# A minibinder at a methionine-rich site on a mycobacterial protein

A methionine at the start of a strand, with other methionines in the loops nearby, marks this site on a polyketide cyclase/dehydrase/lipid transport protein from Mycobacteriales. A 94-residue minibinder meets it with two helices. Computation, not experiment, underlies every structure and every effect on binding described here.

Target sequence: MNRIEVVQELAVAPPQLYSIISDTDSWGDWFTLHDRFLEQPPEQLQLNSRLVQAIRVMGMSHTVELTVTEFRPPIRLTLSGRGTGGMTCDFEFGIERSPAGTTLSISGVFEGPMLNAQLSRIVEEDGRTQLTASLDRLSTLAAARTPGPGR

Starting binder: SEEDAAIAKFIIEAFIDVVETAQEQNISPEEFKEEFEKMRDQAKDFVKKYGIPSEEADDVLERAEELYEEFERNGGESYDELIEKLKELKEEIQ

This is the structural model for those sequences.
Amino acid sequence: MNRIEVVQELAVAPPQLYSIISDTDSWGDWFTLHDRFLEQPPEQLQLNSRLVQAIRVMGMSHTVELTVTEFRPPIRLTLSGRGTGGMTCDFEFGIERSPAGTTLSISGVFEGPMLNAQLSRIVEEDGRTQLTASLDRLSTLAAARTPGPGR
Amino acid sequence: SEEDAAIAKFIIEAFIDVVETAQEQNISPEEFKEEFEKMRDQAKDFVKKYGIPSEEADDVLERAEELYEEFERNGGESYDELIEKLKELKEEIQ
């Protein structure tokens, strides 16, 4: 299976979490797959927003053009991307309220014509590690940045 | 093998990406050198980390370095030529 999914409970309300996740200025602080923007991102994301950035796949940076394909605050953000060599990626953030605050799921898929079964398994393993690390950083960031209601 | 070839092609594609990005963004020669060396180090770490001893992967890394050195010796002016040579290297992989 090419899709990776990690899920974590965060002690922050869904609208606050969504505002952090959709703030591209924050991505360097928590989203470990994000390397850098190659073009200035829009000030605010919306449906069909375009991003040009480098992402890390197995530690190697790849230029991708991402498009926001679903923007539904505070519950869902989906991005779809294309890179060189026929590579594609998809990211989905799902946010649900829970008794502890929020259940956040992050899923991703990377595909390309050069990804055989072994390389795909390595990409999946790396991606799961990176998304888990991203969730841990995001939890810490959300706790530190929470204005008002998360008290 | 097909597995070694896929890894080698993945590495070459990463180098092509660095050069195409440098050309598109018209970055300085100093910045391009830094980006190329960063990719070389990332690719070496990838090969080491996943324990895939591959003559094809090692050969590709060496040949990409040689192509970059030739590019520099030629004045660092033809990104198109470097891109084409990297694509030719990719096509040599079976």

The methionine in question is the target's Met60. Each round alters the best design so far, the incumbent, and is judged against it.

## The second helix and the polar rim

Round one changes the binder's lysine 49 to proline, at a position in its second helix with no steady target contact. The complex is predicted to form far less readily. Proline makes no contact either, and the binder's Tyr50 loses the target's Met58. Lacking a backbone amide hydrogen, proline probably distorts the helix.

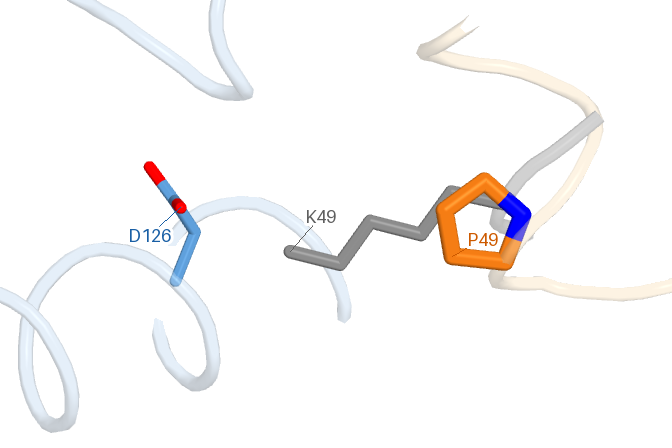
Lysine 49 to proline near the target's Asp126, with the old side chain gray, the new one orange and target residues blue. The close-ups each come from a single predicted structure, whose polar contacts are dashed; the text follows the consensus of the predictions, so the two can differ.

Round two changes the binder's glutamine 42 to methionine. The glutamine rests on the target's Gly59 and Met60 and hydrogen-bonds to the Ser61 backbone. This binder should bind less avidly than the incumbent. Methionine keeps the packing but loses the bond, which suggests that this stretch of backbone needs a polar partner.

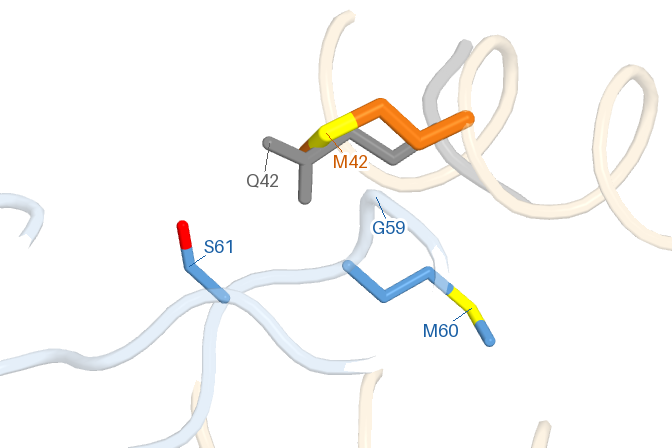
Glutamine 42 to methionine, with the target's Gly59, Met60 and Ser61.

Round three changes the binder's glutamate 20 to glutamine, where it grazes the target's Thr84. The modelled interface becomes neither stronger nor weaker. Glutamine is equally peripheral, so the charge seems dispensable. The binder's Tyr50 again loses the target's Met58, making that loss an unlikely explanation for round one.

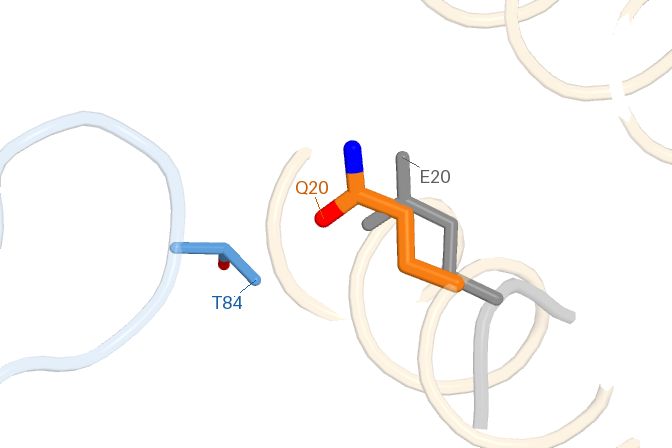
Glutamate 20 to glutamine, with the target's Thr84.

## The hydrophobic patch and its borders

Round four changes the binder's glutamate 2 to arginine and phenylalanine 10 to serine. Glu2 brushes the target's Asn116, while Phe10 lies against its Met58, Met60, His62, Met114, Leu115 and Leu119. The variant looks, by prediction, like a worse binder. Arginine stays marginal, and serine only skims the target's Met114 and Leu119. Emptying this hydrophobic patch is the likely cause, although the changes are not tested separately.

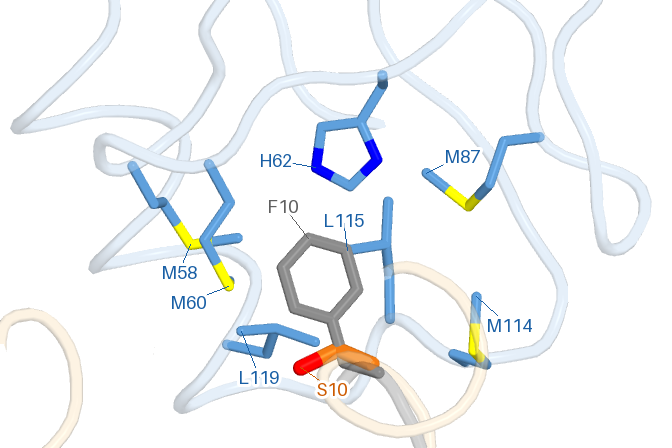
Phenylalanine 10 to serine, with target residues including Met58, Met60, Met114 and Leu119.

Round five changes the binder's glutamate 3 to isoleucine and glutamate 35 to phenylalanine. Glu3 touches the target's Gln118, and Glu35 forms a salt bridge with its Arg36. In the model, the pair renders the binder no more or less sticky. Isoleucine adds the target's Leu119, phenylalanine trades the salt bridge for packing on Arg36, and the binder's Gln25 loses a backbone bond to the target's Leu38. Gains and losses may cancel.

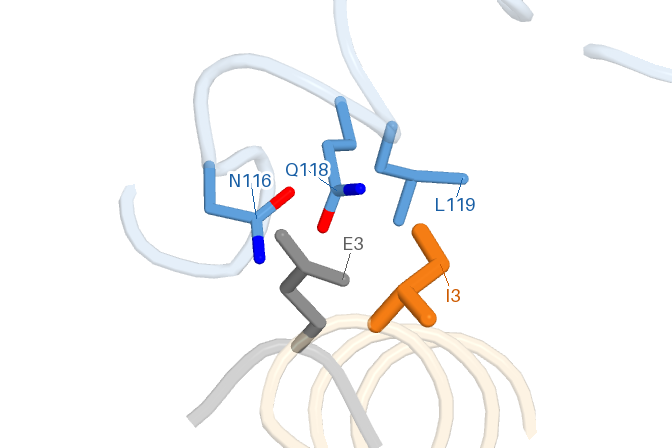
Glutamate 3 to isoleucine, with the target's Asn116, Gln118 and Leu119.

Round six changes the binder's methionine 39 to glutamine, where it lies on the target's Met60 and Ser61. The complex is predicted to form more readily, and the variant becomes the incumbent. Glutamine retains both contacts and takes over the bond to the Ser61 backbone from the binder's Gln42. The binder's Ala14 also gains the target's Met60, and its Asp17 bonds to the target's Thr84. An amide here probably suits the strand by combining packing with hydrogen bonding.

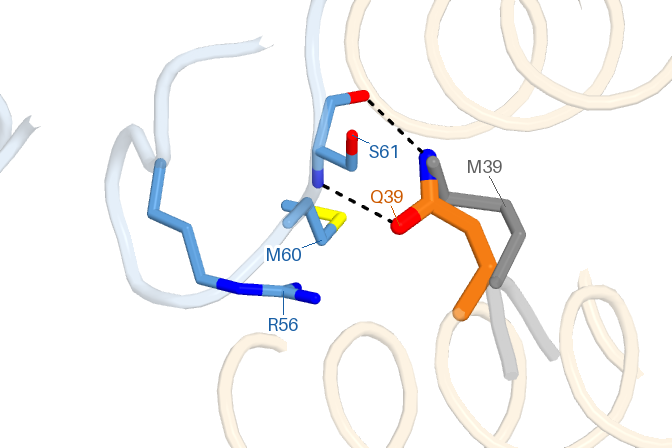
Methionine 39 to glutamine, with the target's Arg56, Met60 and Ser61.

Round seven changes the binder's glutamate 3 to leucine and glutamate 35 to histidine. Glu3 still touches the target's Gln118, but Glu35 now only grazes its Arg36. This binder should bind more avidly, and both changes are carried forward. Leucine spans Gln118, Leu119 and Ile122 on the target's helix, while histidine stays peripheral. Nearby, the binder's Ala6 gains the target's Leu119, and the Glu2 backbone bonds to the target's Asn116. Better hydrophobic cover is plausible, but neither change can be credited alone.

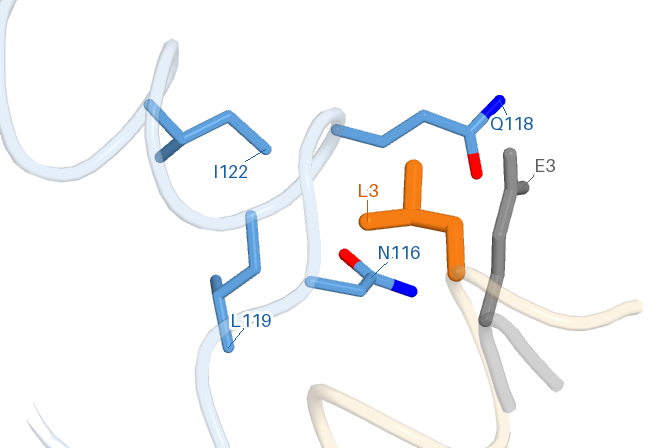
Glutamate 3 to leucine, with the target's Asn116, Gln118, Leu119 and Ile122.

## Along the two helices

Round eight changes the binder's aspartate 17 to asparagine. The aspartate lies against the target's His62 and Thr63 and hydrogen-bonds to Thr63 and Thr84. The computed interface is about as strong as before. Asparagine bonds to the target's His62, Thr84 and Thr63 backbone, so hydrogen bonding seems to matter more here than charge.

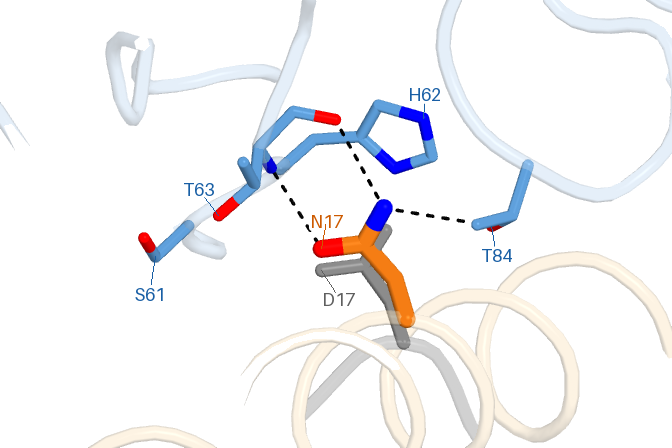
Aspartate 17 to asparagine, with the target's His62, Thr63 and Thr84.

Round nine changes the binder's leucine 3 to methionine, over the target's Gln118, Leu119 and Ile122. The modelled variant looks like neither a better nor a worse binder. Methionine keeps Gln118 and Leu119 but misses Ile122, implying that this last contact is optional.

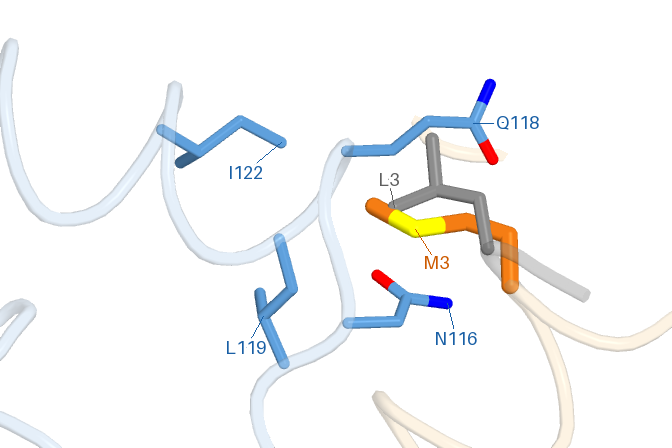
Leucine 3 to methionine, with the target's Gln118, Leu119 and Ile122.

Round ten changes the binder's aspartate 45 to lysine, at a position without a lasting target contact. The reversal leaves predicted stickiness about the same. Lysine also finds no partner, so the charge is probably too remote to matter.

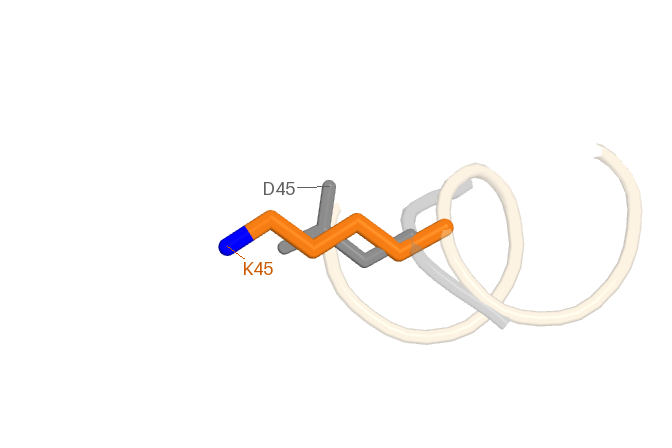
Aspartate 45 to lysine, with no target residue close enough to be drawn.

Round eleven changes the binder's lysine 38 to glutamate. The lysine sits near the like charge of the target's Arg56. The complex is expected to form as readily as the incumbent's. Glutamate does make a salt bridge with Arg56, but water may screen the pair enough that it adds little.

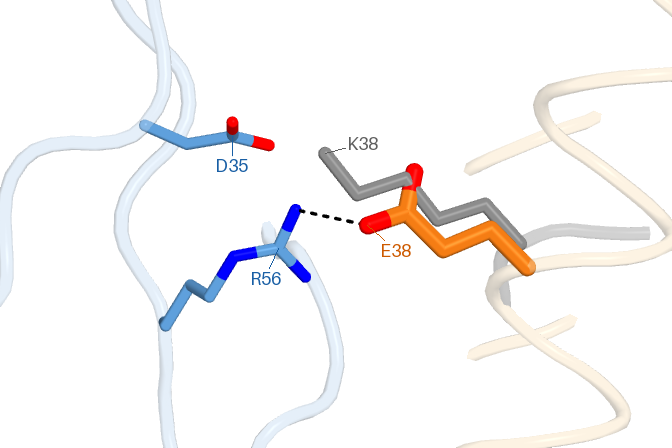
Lysine 38 to glutamate, with the target's Asp35 and Arg56.

Round twelve changes the binder's alanine 6 to serine, beside the target's Leu119. This binder is expected to bind about as avidly as the incumbent. Serine keeps that contact and hydrogen-bonds to the target's backbone at Met114 and Asn116. The new bonds may merely repay the cost of taking a hydroxyl out of water.

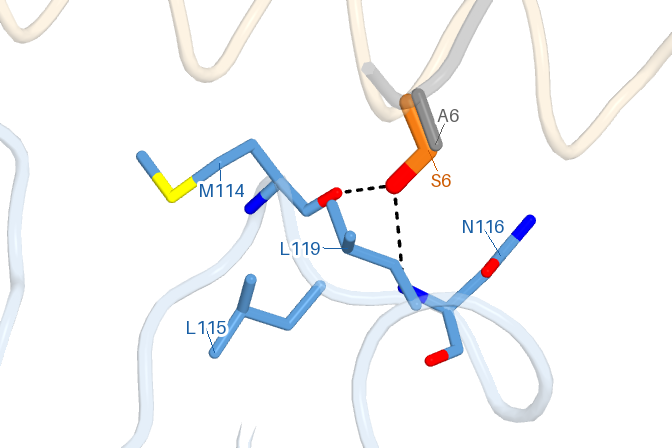
Alanine 6 to serine, with the target's Met114, Asn116 and Leu119.

## Around the target's Met60

Round thirteen changes the binder's alanine 43 to glutamate, where it lightly touches the target's Met60. The predicted interface becomes far weaker. Glutamate presses on Met60, the binder's Ala14 and Gln39 lose that residue, and Gln39 loses its bond to the target's Ser61. A larger, charged group probably crowds the hydrophobic space that alanine leaves open.

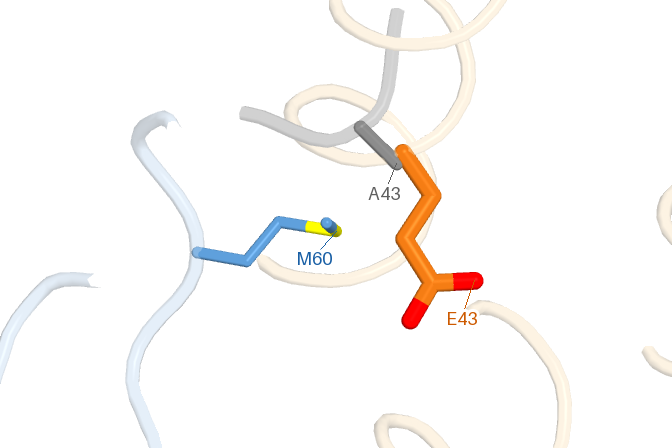
Alanine 43 to glutamate, with the target's Met60.

Round fourteen changes the binder's phenylalanine 10 to methionine and glutamine 39 to phenylalanine. In the incumbent, Phe10 reaches the target's Val57 and Phe110 as well as its original partners, and Gln39 holds the target's Met60 and Ser61. The variant looks like a far worse binder in the model. Met10 loses the target's His62, Phe110, Met114 and Leu115, while Phe39 makes no steady contact. Either change, or both, could be responsible.

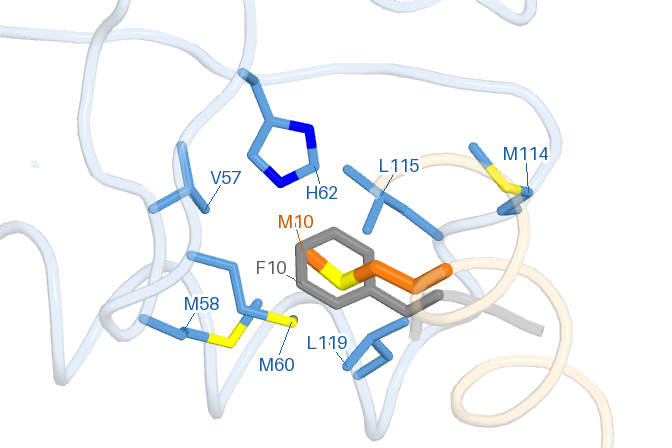
Phenylalanine 10 to methionine, with target residues including Val57, Met58, Met60 and Leu119.

Round fifteen changes the binder's phenylalanine 10 to histidine, within the same hydrophobic patch. This renders the binder less sticky by prediction. Histidine packs only against the target's Met58. With this change isolated, the inference is firmer: a smaller, polar ring cannot replace a large nonpolar one.

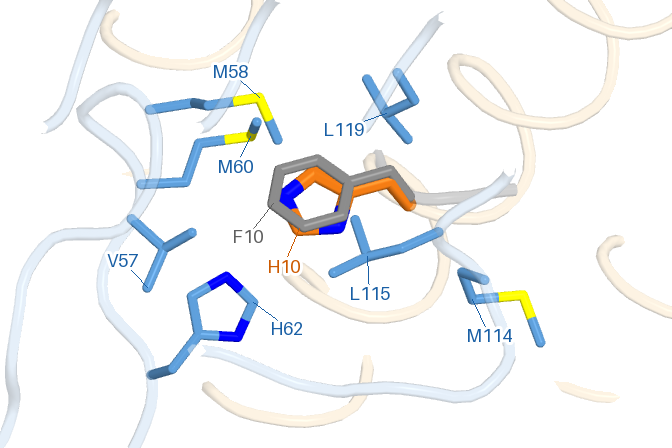
Phenylalanine 10 to histidine, with target residues including Met58, Met60, His62 and Leu119.

Round sixteen again changes the binder's glutamine 42 to methionine. In this incumbent, the glutamine simply rests on the target's Gly59 and Met60. The complex is predicted to form as readily as before. Methionine preserves both contacts, and the contrast with round two probably arises because the binder's Gln39 now supplies the bond to the target's Ser61.

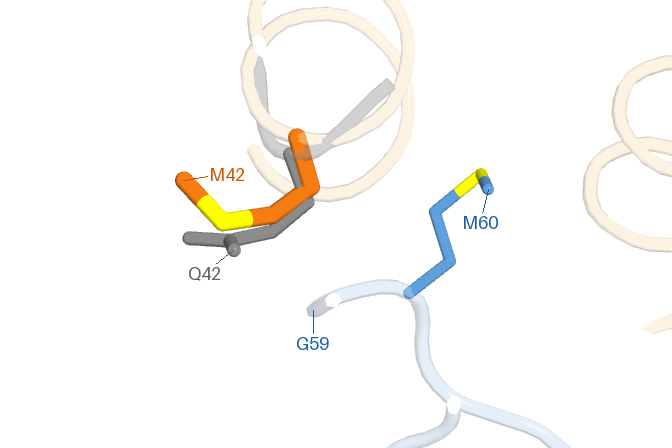
Glutamine 42 to methionine, with the target's Gly59 and Met60.

## The flanks of the patch

Round seventeen changes the binder's alanine 14 to asparagine and lysine 49 to arginine. Ala14 touches the target's Met60, and Lys49 has no steady partner. This binder should bind less avidly than the incumbent. Asparagine bonds to the target's His62 and arginine to its Met58 backbone, but the binder's Phe10 loses His62 and its Gln39 loses Met60. Asparagine may crowd the core, though its effect is not isolated.

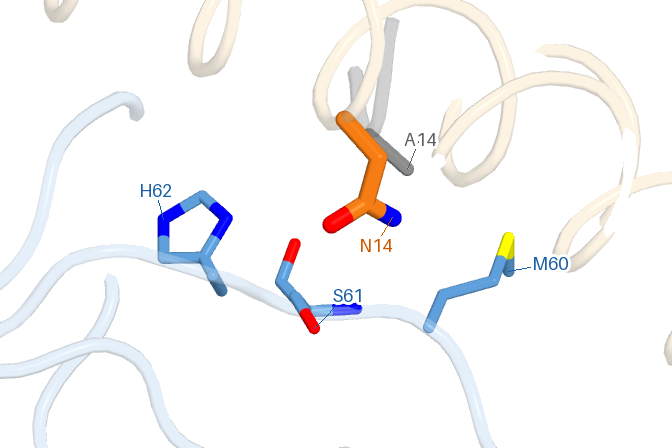
Alanine 14 to asparagine, with the target's Met60, Ser61 and His62.

Round eighteen changes the binder's lysine 9 to glutamine, where it skims the target's Met114. The modelled interface grows neither stronger nor weaker. Glutamine is just as marginal, so this charge appears to contribute little.

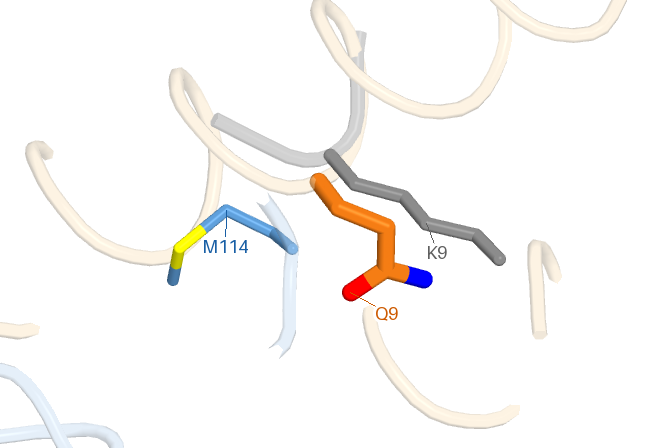
Lysine 9 to glutamine, with the target's Met114.

## What the target wants from a binder

The best design is that of round seven, which changes glutamate 3 to leucine, glutamate 35 to histidine and methionine 39 to glutamine. It is predicted to bind far better than the starting design, and its interface is modelled with confidence.

Final binder: SELDAAIAKFIIEAFIDVVETAQEQNISPEEFKEHFEKQRDQAKDFVKKYGIPSEEADDVLERAEELYEEFERNGGESYDELIEKLKELKEEIQ

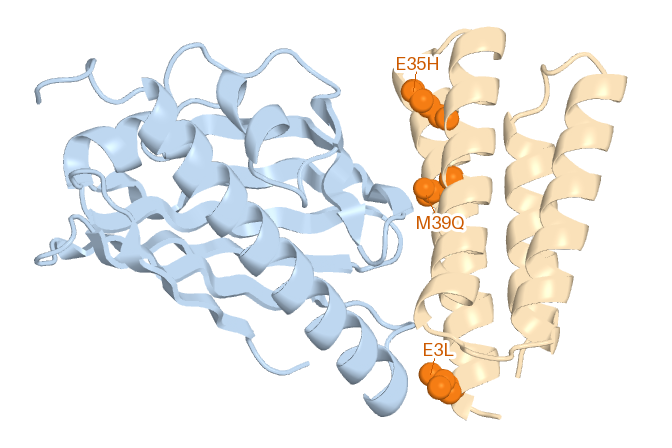
The final complex, with the target pale blue, the binder pale orange and side chains that differ from the start as orange spheres.

The predictions favor a large nonpolar ring at binder position 10, filling the patch around the target's Met58, Met60, Met114 and Leu119. They favor leaving room for Met60, with alanine at binder position 43 and, less certainly, 14. The binder's Phe46 and Tyr50 border the target's Met58 but are never varied.

Along the target's strand, the predictions favor an amide that bonds to the Ser61 backbone, preferably glutamine at binder position 39, and aspartate or asparagine at 17 facing the target's Thr63 and Thr84. Leucine or methionine at binder position 3 suits the target's helix at Gln118 and Leu119.

Charge changes at binder positions 9, 20, 38 and 45 make little predicted difference, and extra polar bonds do not guarantee a gain. The things to avoid are proline in the binder's second helix, a small or polar side chain at position 10, and charged bulk against the target's Met60.